Antibody Fv variants against the FAD-binding domain of naphthalene 1,2-dioxygenase reductase

Target sequence: ARIIKGTVVAVESPTHDIRRLRVRLSKPFEFSPGQYATLQFSPEHARPYSMAGLPDDQEMEFHIRKVPGGRVTEYVFEHVREGTSIKLSGPLGTAYLR

Starting antibody sequence: VH: QVQLVQSGAEVKKPGASVKVSCKGSGYTFTRHAMHWVRQAPGQRLEWIGEIYTYNGFAKYNQKFKGRVTLTVDISASTAYMELSSLRSEDTAVYYCARTSFQDTLDIWGQGTLVTVSS VL: DVVMTQSPLSLPVTPGEPASISCRSSQSLLSFDGYNFLNWYLQKPGQSPQLLIYGGSNRDSGVPDRFSGSGSGTDFTLKISRVEAEDVGVYYCMQNLFEPDTFGQGTKVEIK

Computed backbone of the complex, before any changes:
């Protein structure tokens, strides 16, 4: 398993329908540009998102666009705050997601 | 050879503070978060909190909010737990435990008995 | 907090016989990729806890294959196919999906 814990340390809303989440990880996480991770915000709310930031950053950044009727994005807008624990799954070293 | 070695037993009075150390060896300290768990006599294990060793970000069980502080000294490969405003109910064995890559507590320290009595 | 309930709390066994311990969670521990955030630990007399099983069914390195974990969601079982004298101690289930991490009451396994 490739599951990594993270904690939301900042929540910003550059627009009404976009959340910018900054997430600190429990351990360093290596990735290549263009890779993505599946973020689990709750047992029932998980989706893949592209990873932003530099490989040597202590935090990762994710942009979540609200989709009307979208279970996961609505959950994020209603419940995800600074201090929220999340789980991440992905990416394998040089291998593409399977 | 991976091990966590904790500081020795402490006897404290109510209202005092205690700081327990946990030195990791045999592995890359910054690659594994550190958790703290306690076990009062005759009671189940109770999670206190965790700290991300590479950046110092800490999370706490709300039960201990305001009384516990977790820190790390990366250069010494050592994690610390400080518990303040001690009460007799805080008498317990305190463990550090590191996370595995599978997000489990795979290596535990030997435990530190903290006794709080007047 | 997620409540973890173990059964039985005391389990005397005869060496060579099987043992089975139940753990129930007040909320599902099953994640989006089929992983269960349920772990089993053994605390032998006078020792720190040691990891036996993670993810509901995966043995940690070096754990004998007489130990097996099963179940999903809210109901989990740890089995010891043939109990040996070195298996005595208190067994704990633990969930690490929801904060705070929480442990069961423990099941004391002892030789009768």
């Amino acid at each position: 398993a490739r599951i990594i814990k993270g904690t939301v340390v900042a929540v910003e809303s550059p627009t009404h329908d976009i959340r910018r989440l900054r997430v600190r990880l429990s351990k360093p996480f290596e990735f290549s540009p263009g890779q993505y991770a599946t973020l689990q915000f709750s047992p029932e709310h998980a989706r893949p998102y592209s990873m932003a930031g530099l490989p040597d950053d202590q935090e990762m950044e994710f942009h979540i666009r609200k989709v009307p009727g979208g279970r996961v994005t609505e959950y994020v807008f209603e419940h995800v705050r600074e201090g929220t624990s999340i789980k991440l799954s992905g990416p394998l070293g040089t291998a593409y997601l399977r | 050879q991976v091990q966590l070695v904790q500081s020795g037993a402490e006897v404290k009075k109510p209202g005092a503070s205690v700081k327990v150390s946990c030195k990791g060896s045999g592995y890359t300290f910054t690659r594994h978060a550190m958790h703290w768990v306690r076990q009062a006599p005759g009671q189940r294990l109770e999670w206190i909190g965790e700290i991300y060793t590479y950046n110092g970000f800490a999370k706490y069980n709300q039960k201990f909010k305001g009384r516990v502080t977790l820190t790390v000294d990366i250069s010494a490969s050592t994690a610390y737990m400080e518990l303040s405003s001690l009460r007799s109910e805080d008498t317990a064995v305190y463990y550090c435990a590191r996370t595995s890559f599978q997000d489990t507590l795979d290596i535990w320290g030997q435990g530190t008995l903290v006794t709080v009595s007047s | 907090d997620v409540v973890m309930t173990q059964s039985p709390l005391s389990l005397p066994v005869t060496p060579g016989e099987p043992a089975s311990i139940s753990c129930r969670s007040s909320q599902s521990l099953l994640s989006f990729d089929g992983y269960n955030f349920l772990n089993w630990y053994l605390q032998k007399p006078g020792q720190s806890p040691q990891l036996l099983i993670y993810g509901g069914s995966n043995r940690d390195s070096g754990v004998p294959d007489r130990f097996s974990g099963s179940g999903s969601g809210t109901d989990f079982t740890l089995k010891i196919s043939r109990v040996e004298a070195e298996d005595v101690g208190v067994y704990y289930c633990m969930q690490n999906l929801f904060e705070p991490d929480t442990f069961g009451q423990g099941t004391k396994v002892e030789i009768k």

The target was the FR-type FAD-binding domain of the ferredoxin--NAD(P)(+) reductase component of the naphthalene 1,2-dioxygenase system from Pseudomonas putida. The site spanned several strands and nearby loops. It combined basic residues (Arg2, Lys5, Arg24, Lys27, Lys87), polar ones (Thr7, Ser26, Thr38, Gln40, Ser85, Ser89) and nonpolar ones (Ile3, Val9, Pro43, Ala46).

All structures and outcomes here were computed predictions, and binding was never measured. Antibody residues are labelled heavy or light and numbered sequentially along each chain; the rest belong to the target. Each step was compared with the working design, the best variant up to that point.

Step 1 put tyrosine in place of heavy Lys59, which hydrogen-bonded to Thr7 and Ser85 and lay against Thr7. The substitution was expected to reduce affinity greatly and was dropped. No reliable bound structure emerged, but a rigid ring probably could not reach both hydroxyls as the flexible lysine had.

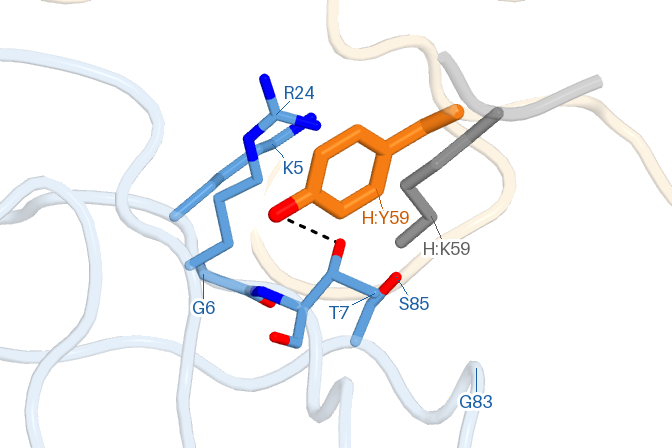
Tyrosine (orange) in place of heavy Lys59 (gray), with target Lys5, Thr7, Arg24 and Ser85 in blue. In every panel, a dashed line is a polar contact in that particular model; only those that persist from model to model count as bonds in the text.

Step 2 tried glutamate in place of heavy Phe57, whose ring rested on Thr7, Val9 and Arg24. A large reduction in affinity was expected, and the phenylalanine stayed. The new contacts were uncertain. Any attraction to Arg24 apparently failed to repay the loss of nonpolar packing.

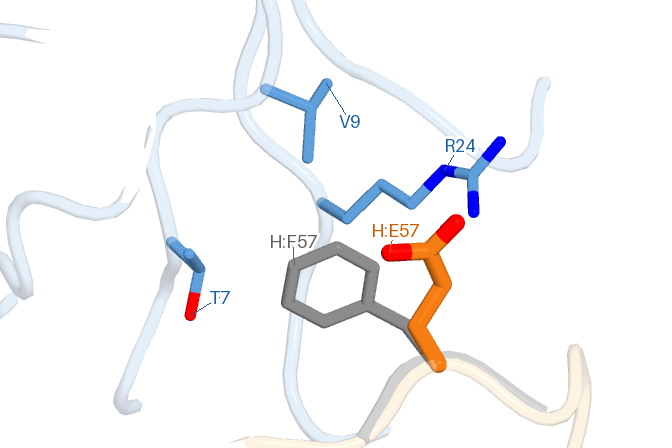
Glutamate in place of heavy Phe57, overlaid on the earlier pose beside target Thr7, Val9 and Arg24.

Step 3 used threonine in place of heavy Phe57, over the same three residues. This too was expected to reduce affinity sharply and was discarded. The variant could not be placed with confidence; threonine was plausibly too short to cover the patch.

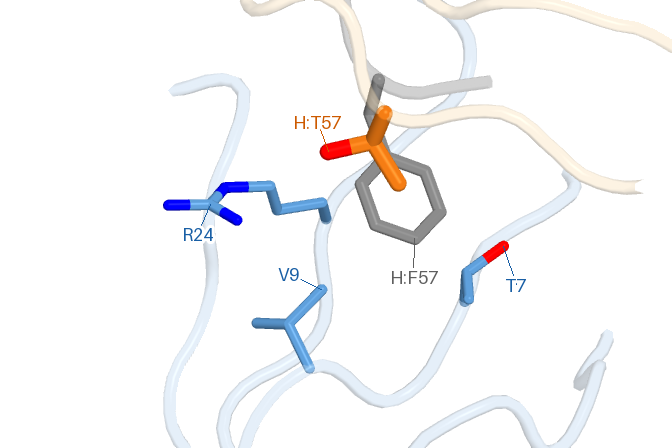
Threonine in place of heavy Phe57, with target Thr7, Val9 and Arg24.

Step 4 introduced glutamine in place of heavy Asp103, which touched Lys5 and formed a salt bridge with Lys87. Reduced affinity was expected, so the aspartate remained. The binding geometry was unresolved, although losing a negative charge near two lysines offered a likely explanation.

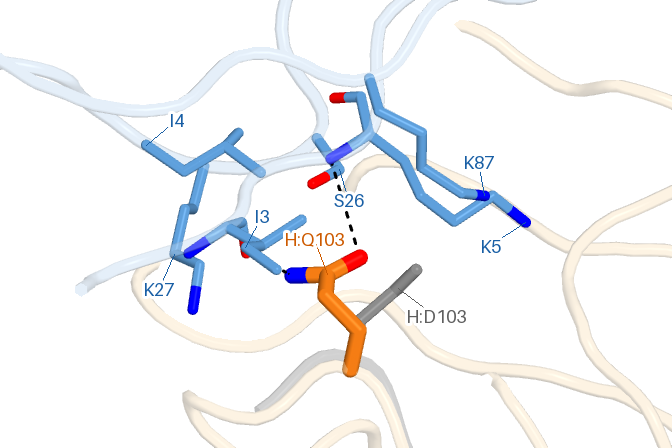
Glutamine in place of heavy Asp103, near target Ile3, Lys5, Lys27 and Lys87.

Step 5 combined asparagine in place of heavy Ala33, threonine in place of heavy Tyr52 and tyrosine in place of heavy Asp103. Heavy Ala33 grazed Ser26, heavy Tyr52 hydrogen-bonded to Thr7 and lay along Arg24, Leu25 and Ser26, and heavy Asp103 paired with Lys87. The set was expected to reduce affinity greatly and was rejected. It gave no dependable structure. Loss of the aspartate may have contributed, as in step 4, but the effects could not be separated.

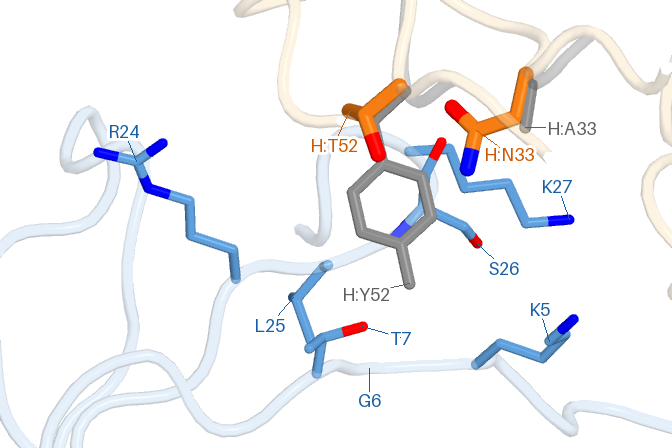
Threonine in place of heavy Tyr52 and asparagine in place of heavy Ala33, overlaid on the earlier pose near target Thr7, Arg24, Leu25 and Ser26.

Step 6 put glutamate in place of heavy Tyr54, which hydrogen-bonded to the backbones of Leu25 and Gln58 and leaned on Gln58. Expected affinity was much reduced, and the tyrosine was retained. Where the glutamate would sit was unclear. It presumably lacked the reach and the hydrogen-bond donor of the phenol.

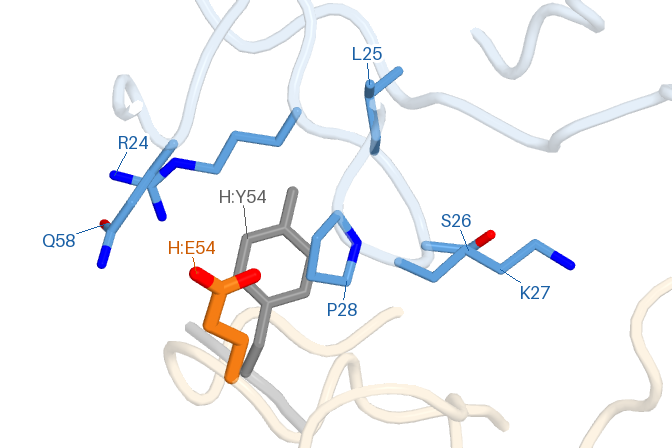
Glutamate in place of heavy Tyr54, overlaid on the earlier pose near target Leu25, Lys27, Pro28 and Gln58.

Step 7 brought serine in place of heavy Thr30, tryptophan in place of heavy Phe57 and tyrosine in place of light Phe32. The threonine had no lasting contact, heavy Phe57 covered the Val9 patch, and light Phe32 sat among Thr38, Gln40, Ala46 and Ser89. Together they were expected to reduce affinity severely, and none was kept. Larger rings may have crowded either patch, but there was no trustworthy complex to confirm this.

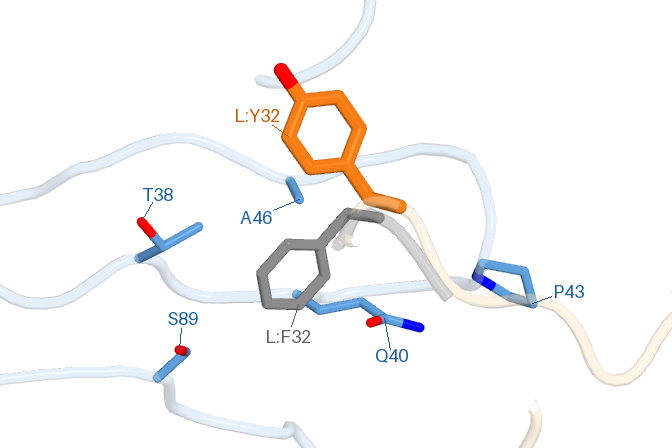
Tyrosine in place of light Phe32, overlaid on the earlier pose among target Thr38, Gln40, Ala46 and Ser89.

Step 8 tested aspartate in place of heavy Phe57, the ring over Thr7, Val9 and Arg24. It was expected to reduce affinity greatly and was set aside. Its contacts could not be established. Like glutamate and threonine, it removed a broad nonpolar face, the likeliest common cause.

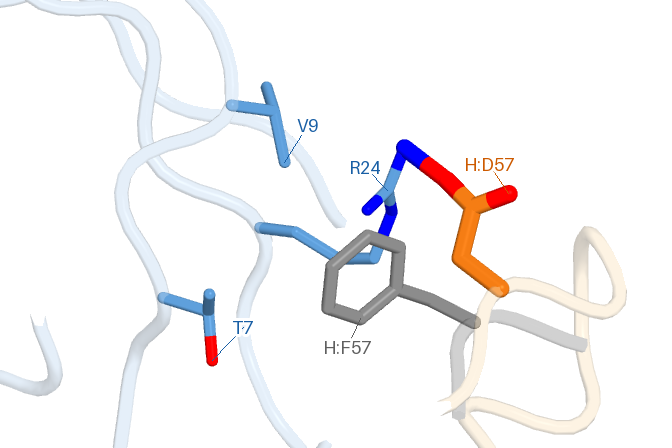
Aspartate in place of heavy Phe57, with target Thr7, Val9 and Arg24.

Step 9 set phenylalanine in place of heavy Lys59, the partner of Thr7 and Ser85. A steep reduction in affinity was expected, and the lysine stayed. No bound arrangement was convincing. A phenyl side chain could not donate the lysine's hydrogen bonds, and step 1 suggested that adding a hydroxyl was no remedy.

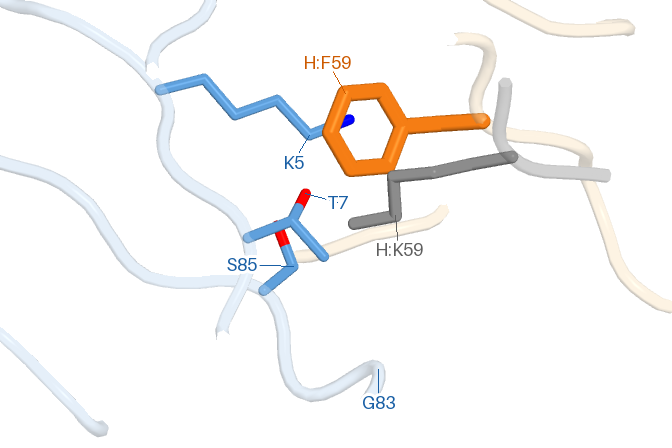
Phenylalanine in place of heavy Lys59, near target Lys5, Thr7, Gly83 and Ser85.

Step 10 joined aspartate in place of heavy Glu50, phenylalanine in place of heavy Tyr52 and histidine in place of heavy Asn55. The old residues had, respectively, formed a salt bridge with Lys5, hydrogen-bonded to Thr7 and touched Arg24. This combination was expected to reduce affinity strongly and was dropped. The structure was uncertain, and the shorter acid's reach toward Lys5 was only one possible cause.

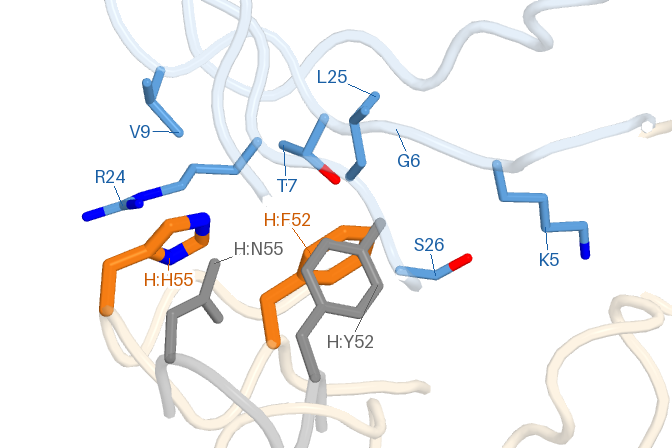
Phenylalanine in place of heavy Tyr52 and histidine in place of heavy Asn55, near target Thr7, Arg24, Leu25 and Ser26.

Step 11 carried arginine in place of heavy Ser100, proline in place of light Ser28 and threonine in place of light Phe37. Heavy Ser100 brushed Lys27, light Ser28 had no consistent partner, and light Phe37 lay on Ile3 and Lys87. The three were expected to reduce affinity and were not adopted. With no secure geometry, lost ring packing and added positive charge at a basic site both remained possible reasons.

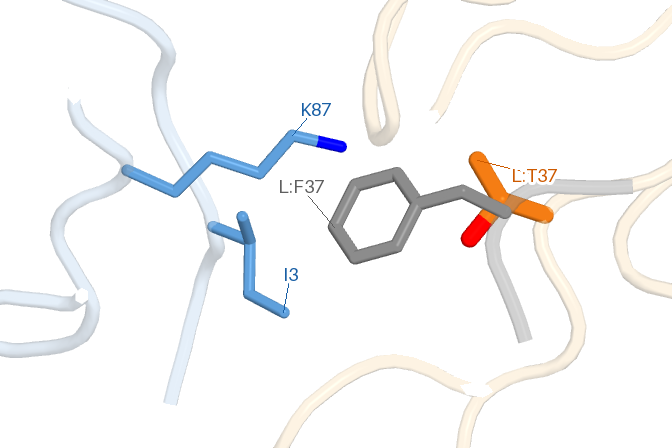
Threonine in place of light Phe37, with target Ile3 and Lys87.

Step 12 had valine in place of heavy Thr30, isoleucine in place of heavy Phe57 and tyrosine in place of light Phe98. The first position lacked a stable contact, the second covered the Val9 patch and the third met Pro43. Greatly reduced affinity was expected, leaving the starting sequence as the working design. The complex was poorly defined. The result fitted a need for heavy Phe57 without isolating it.

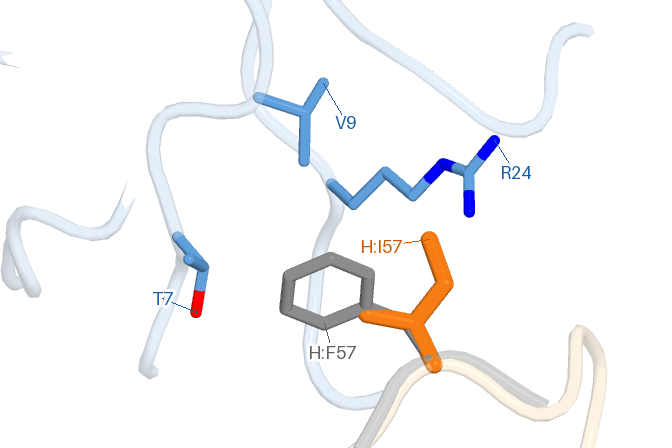
Isoleucine in place of heavy Phe57, overlaid on the earlier pose beside target Thr7, Val9 and Arg24.

Step 13 put histidine in place of light Asp33, which skimmed Ile3 and Ser89. This substitution was expected to enhance affinity and entered the working design. The histidine made only glancing contact with Thr38 and Ser89, while heavy Phe101 lost its packing and backbone hydrogen bond with Lys27. These contacts did not explain the gain; perhaps a carboxylate without a charged partner had been unfavorable there.

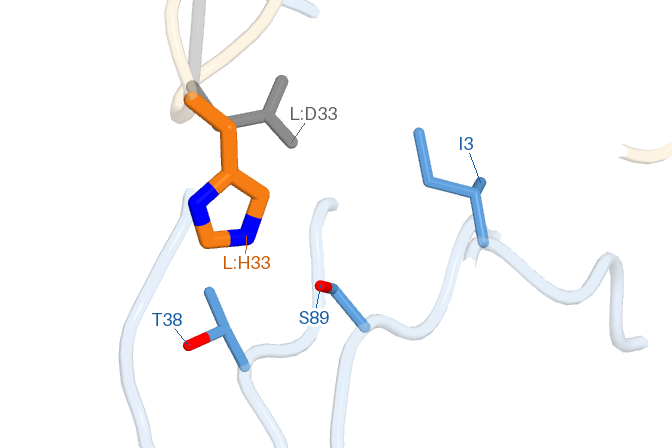
Histidine in place of light Asp33, with target Ile3, Thr38 and Ser89.

Step 14 tried glycine in place of light Ser31, which made marginal contact with Gln40. A large enhancement of affinity was expected, and the glycine was carried forward with light His33. It only brushed Gln40 and Pro43, but neighboring light Phe32 gained packing against Ile3 and Leu88. Glycine's backbone freedom may have let the loop seat that ring more fully.

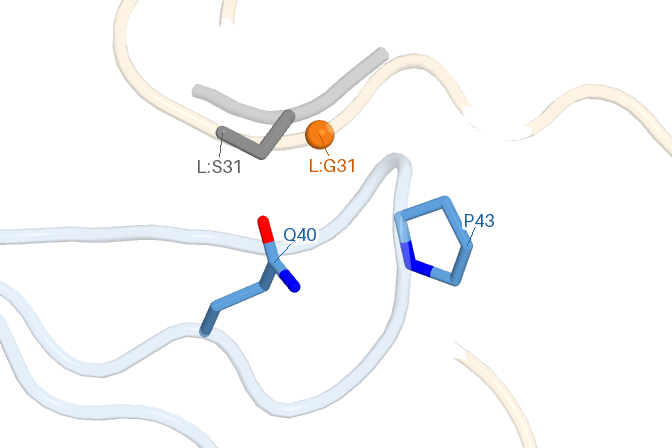
Glycine in place of light Ser31, with target Gln40 and Pro43.

Step 15 combined alanine in place of heavy Tyr52, aspartate in place of heavy Phe101 and tyrosine in place of light His33. In the working design, heavy Tyr52 hydrogen-bonded to Thr7 and touched Arg24, Leu25 and Ser26. Heavy Phe101 lay against Arg2 and shared a backbone hydrogen bond with Ile3, while light His33 now met Thr38 and hydrogen-bonded to Ser89. The set was expected to enhance affinity, and all three were kept.

Heavy Asp101 preserved its predecessor's contacts and added a salt bridge with Arg2. Light Tyr33 hydrogen-bonded to Thr38 and rested on Thr38 and Ser89. Heavy Ala52 reached only Ser26, against which heavy Ala33 also settled. Heavy Tyr54 lost packing with Leu25 and Ser26, as did heavy Asn55 with Arg24. The new charge pair may have helped offset these losses, but no single substitution could be credited.

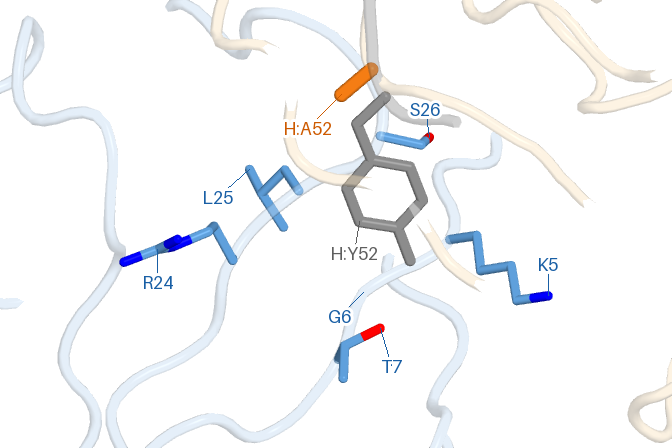
Alanine in place of heavy Tyr52, near target Thr7, Arg24, Leu25 and Ser26.

Step 16 put tyrosine in place of light Leu30, which grazed Pro43. Affinity was expected to stay about the same, and the leucine was retained. The tyrosine's backbone hydrogen-bonded to Gln40 and light Ser28 gained contact with Pro43, but light Tyr33 lost its packing against Ser89. The changes may simply have cancelled.

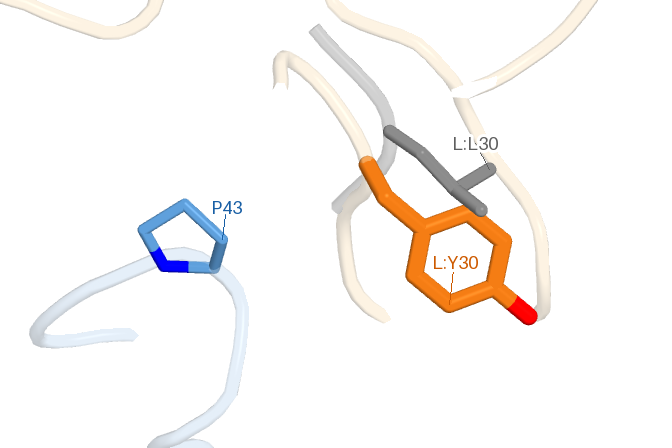
Tyrosine in place of light Leu30, with target Pro43.

The best design overall came from step 15 and was expected to have greatly enhanced affinity relative to the start. It carried heavy Ala52, heavy Asp101, light Gly31 and light Tyr33, and its interface was predicted with confidence.

Final antibody sequence: VH: QVQLVQSGAEVKKPGASVKVSCKGSGYTFTRHAMHWVRQAPGQRLEWIGEIATYNGFAKYNQKFKGRVTLTVDISASTAYMELSSLRSEDTAVYYCARTSDQDTLDIWGQGTLVTVSS VL: DVVMTQSPLSLPVTPGEPASISCRSSQSLLGFYGYNFLNWYLQKPGQSPQLLIYGGSNRDSGVPDRFSGSGSGTDFTLKISRVEAEDVGVYYCMQNLFEPDTFGQGTKVEIK

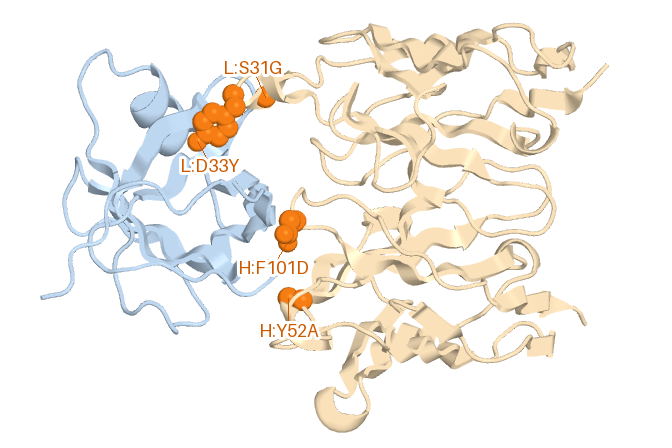
The whole final complex, with the target pale blue, the antibody pale orange and side chains that differ from the start as orange spheres.

Taken together, the predictions favored acidic side chains facing the target's basic ones: heavy Asp103 at Lys87, heavy Asp101 at Arg2, and heavy Glu50 and light Glu99 at Lys5, though only the first was tested alone. They also favored heavy Phe57 over Thr7, Val9 and Arg24, heavy Lys59 reaching Thr7 and Ser85, and heavy Tyr54 at the Leu25 backbone. In the light chain, aromatic residues at 32, 33, 35 and 37 covered the surface around Ile3, Thr38 and Lys87, with glycine preferred to serine at 31. Heavy position 52 tolerated alanine, at least alongside its companion substitutions. The predictions argued against acidic or small polar residues at heavy 57, aromatic rings at heavy 59, glutamate at heavy 54, loss of the charge at heavy 103, and aspartate at light 33.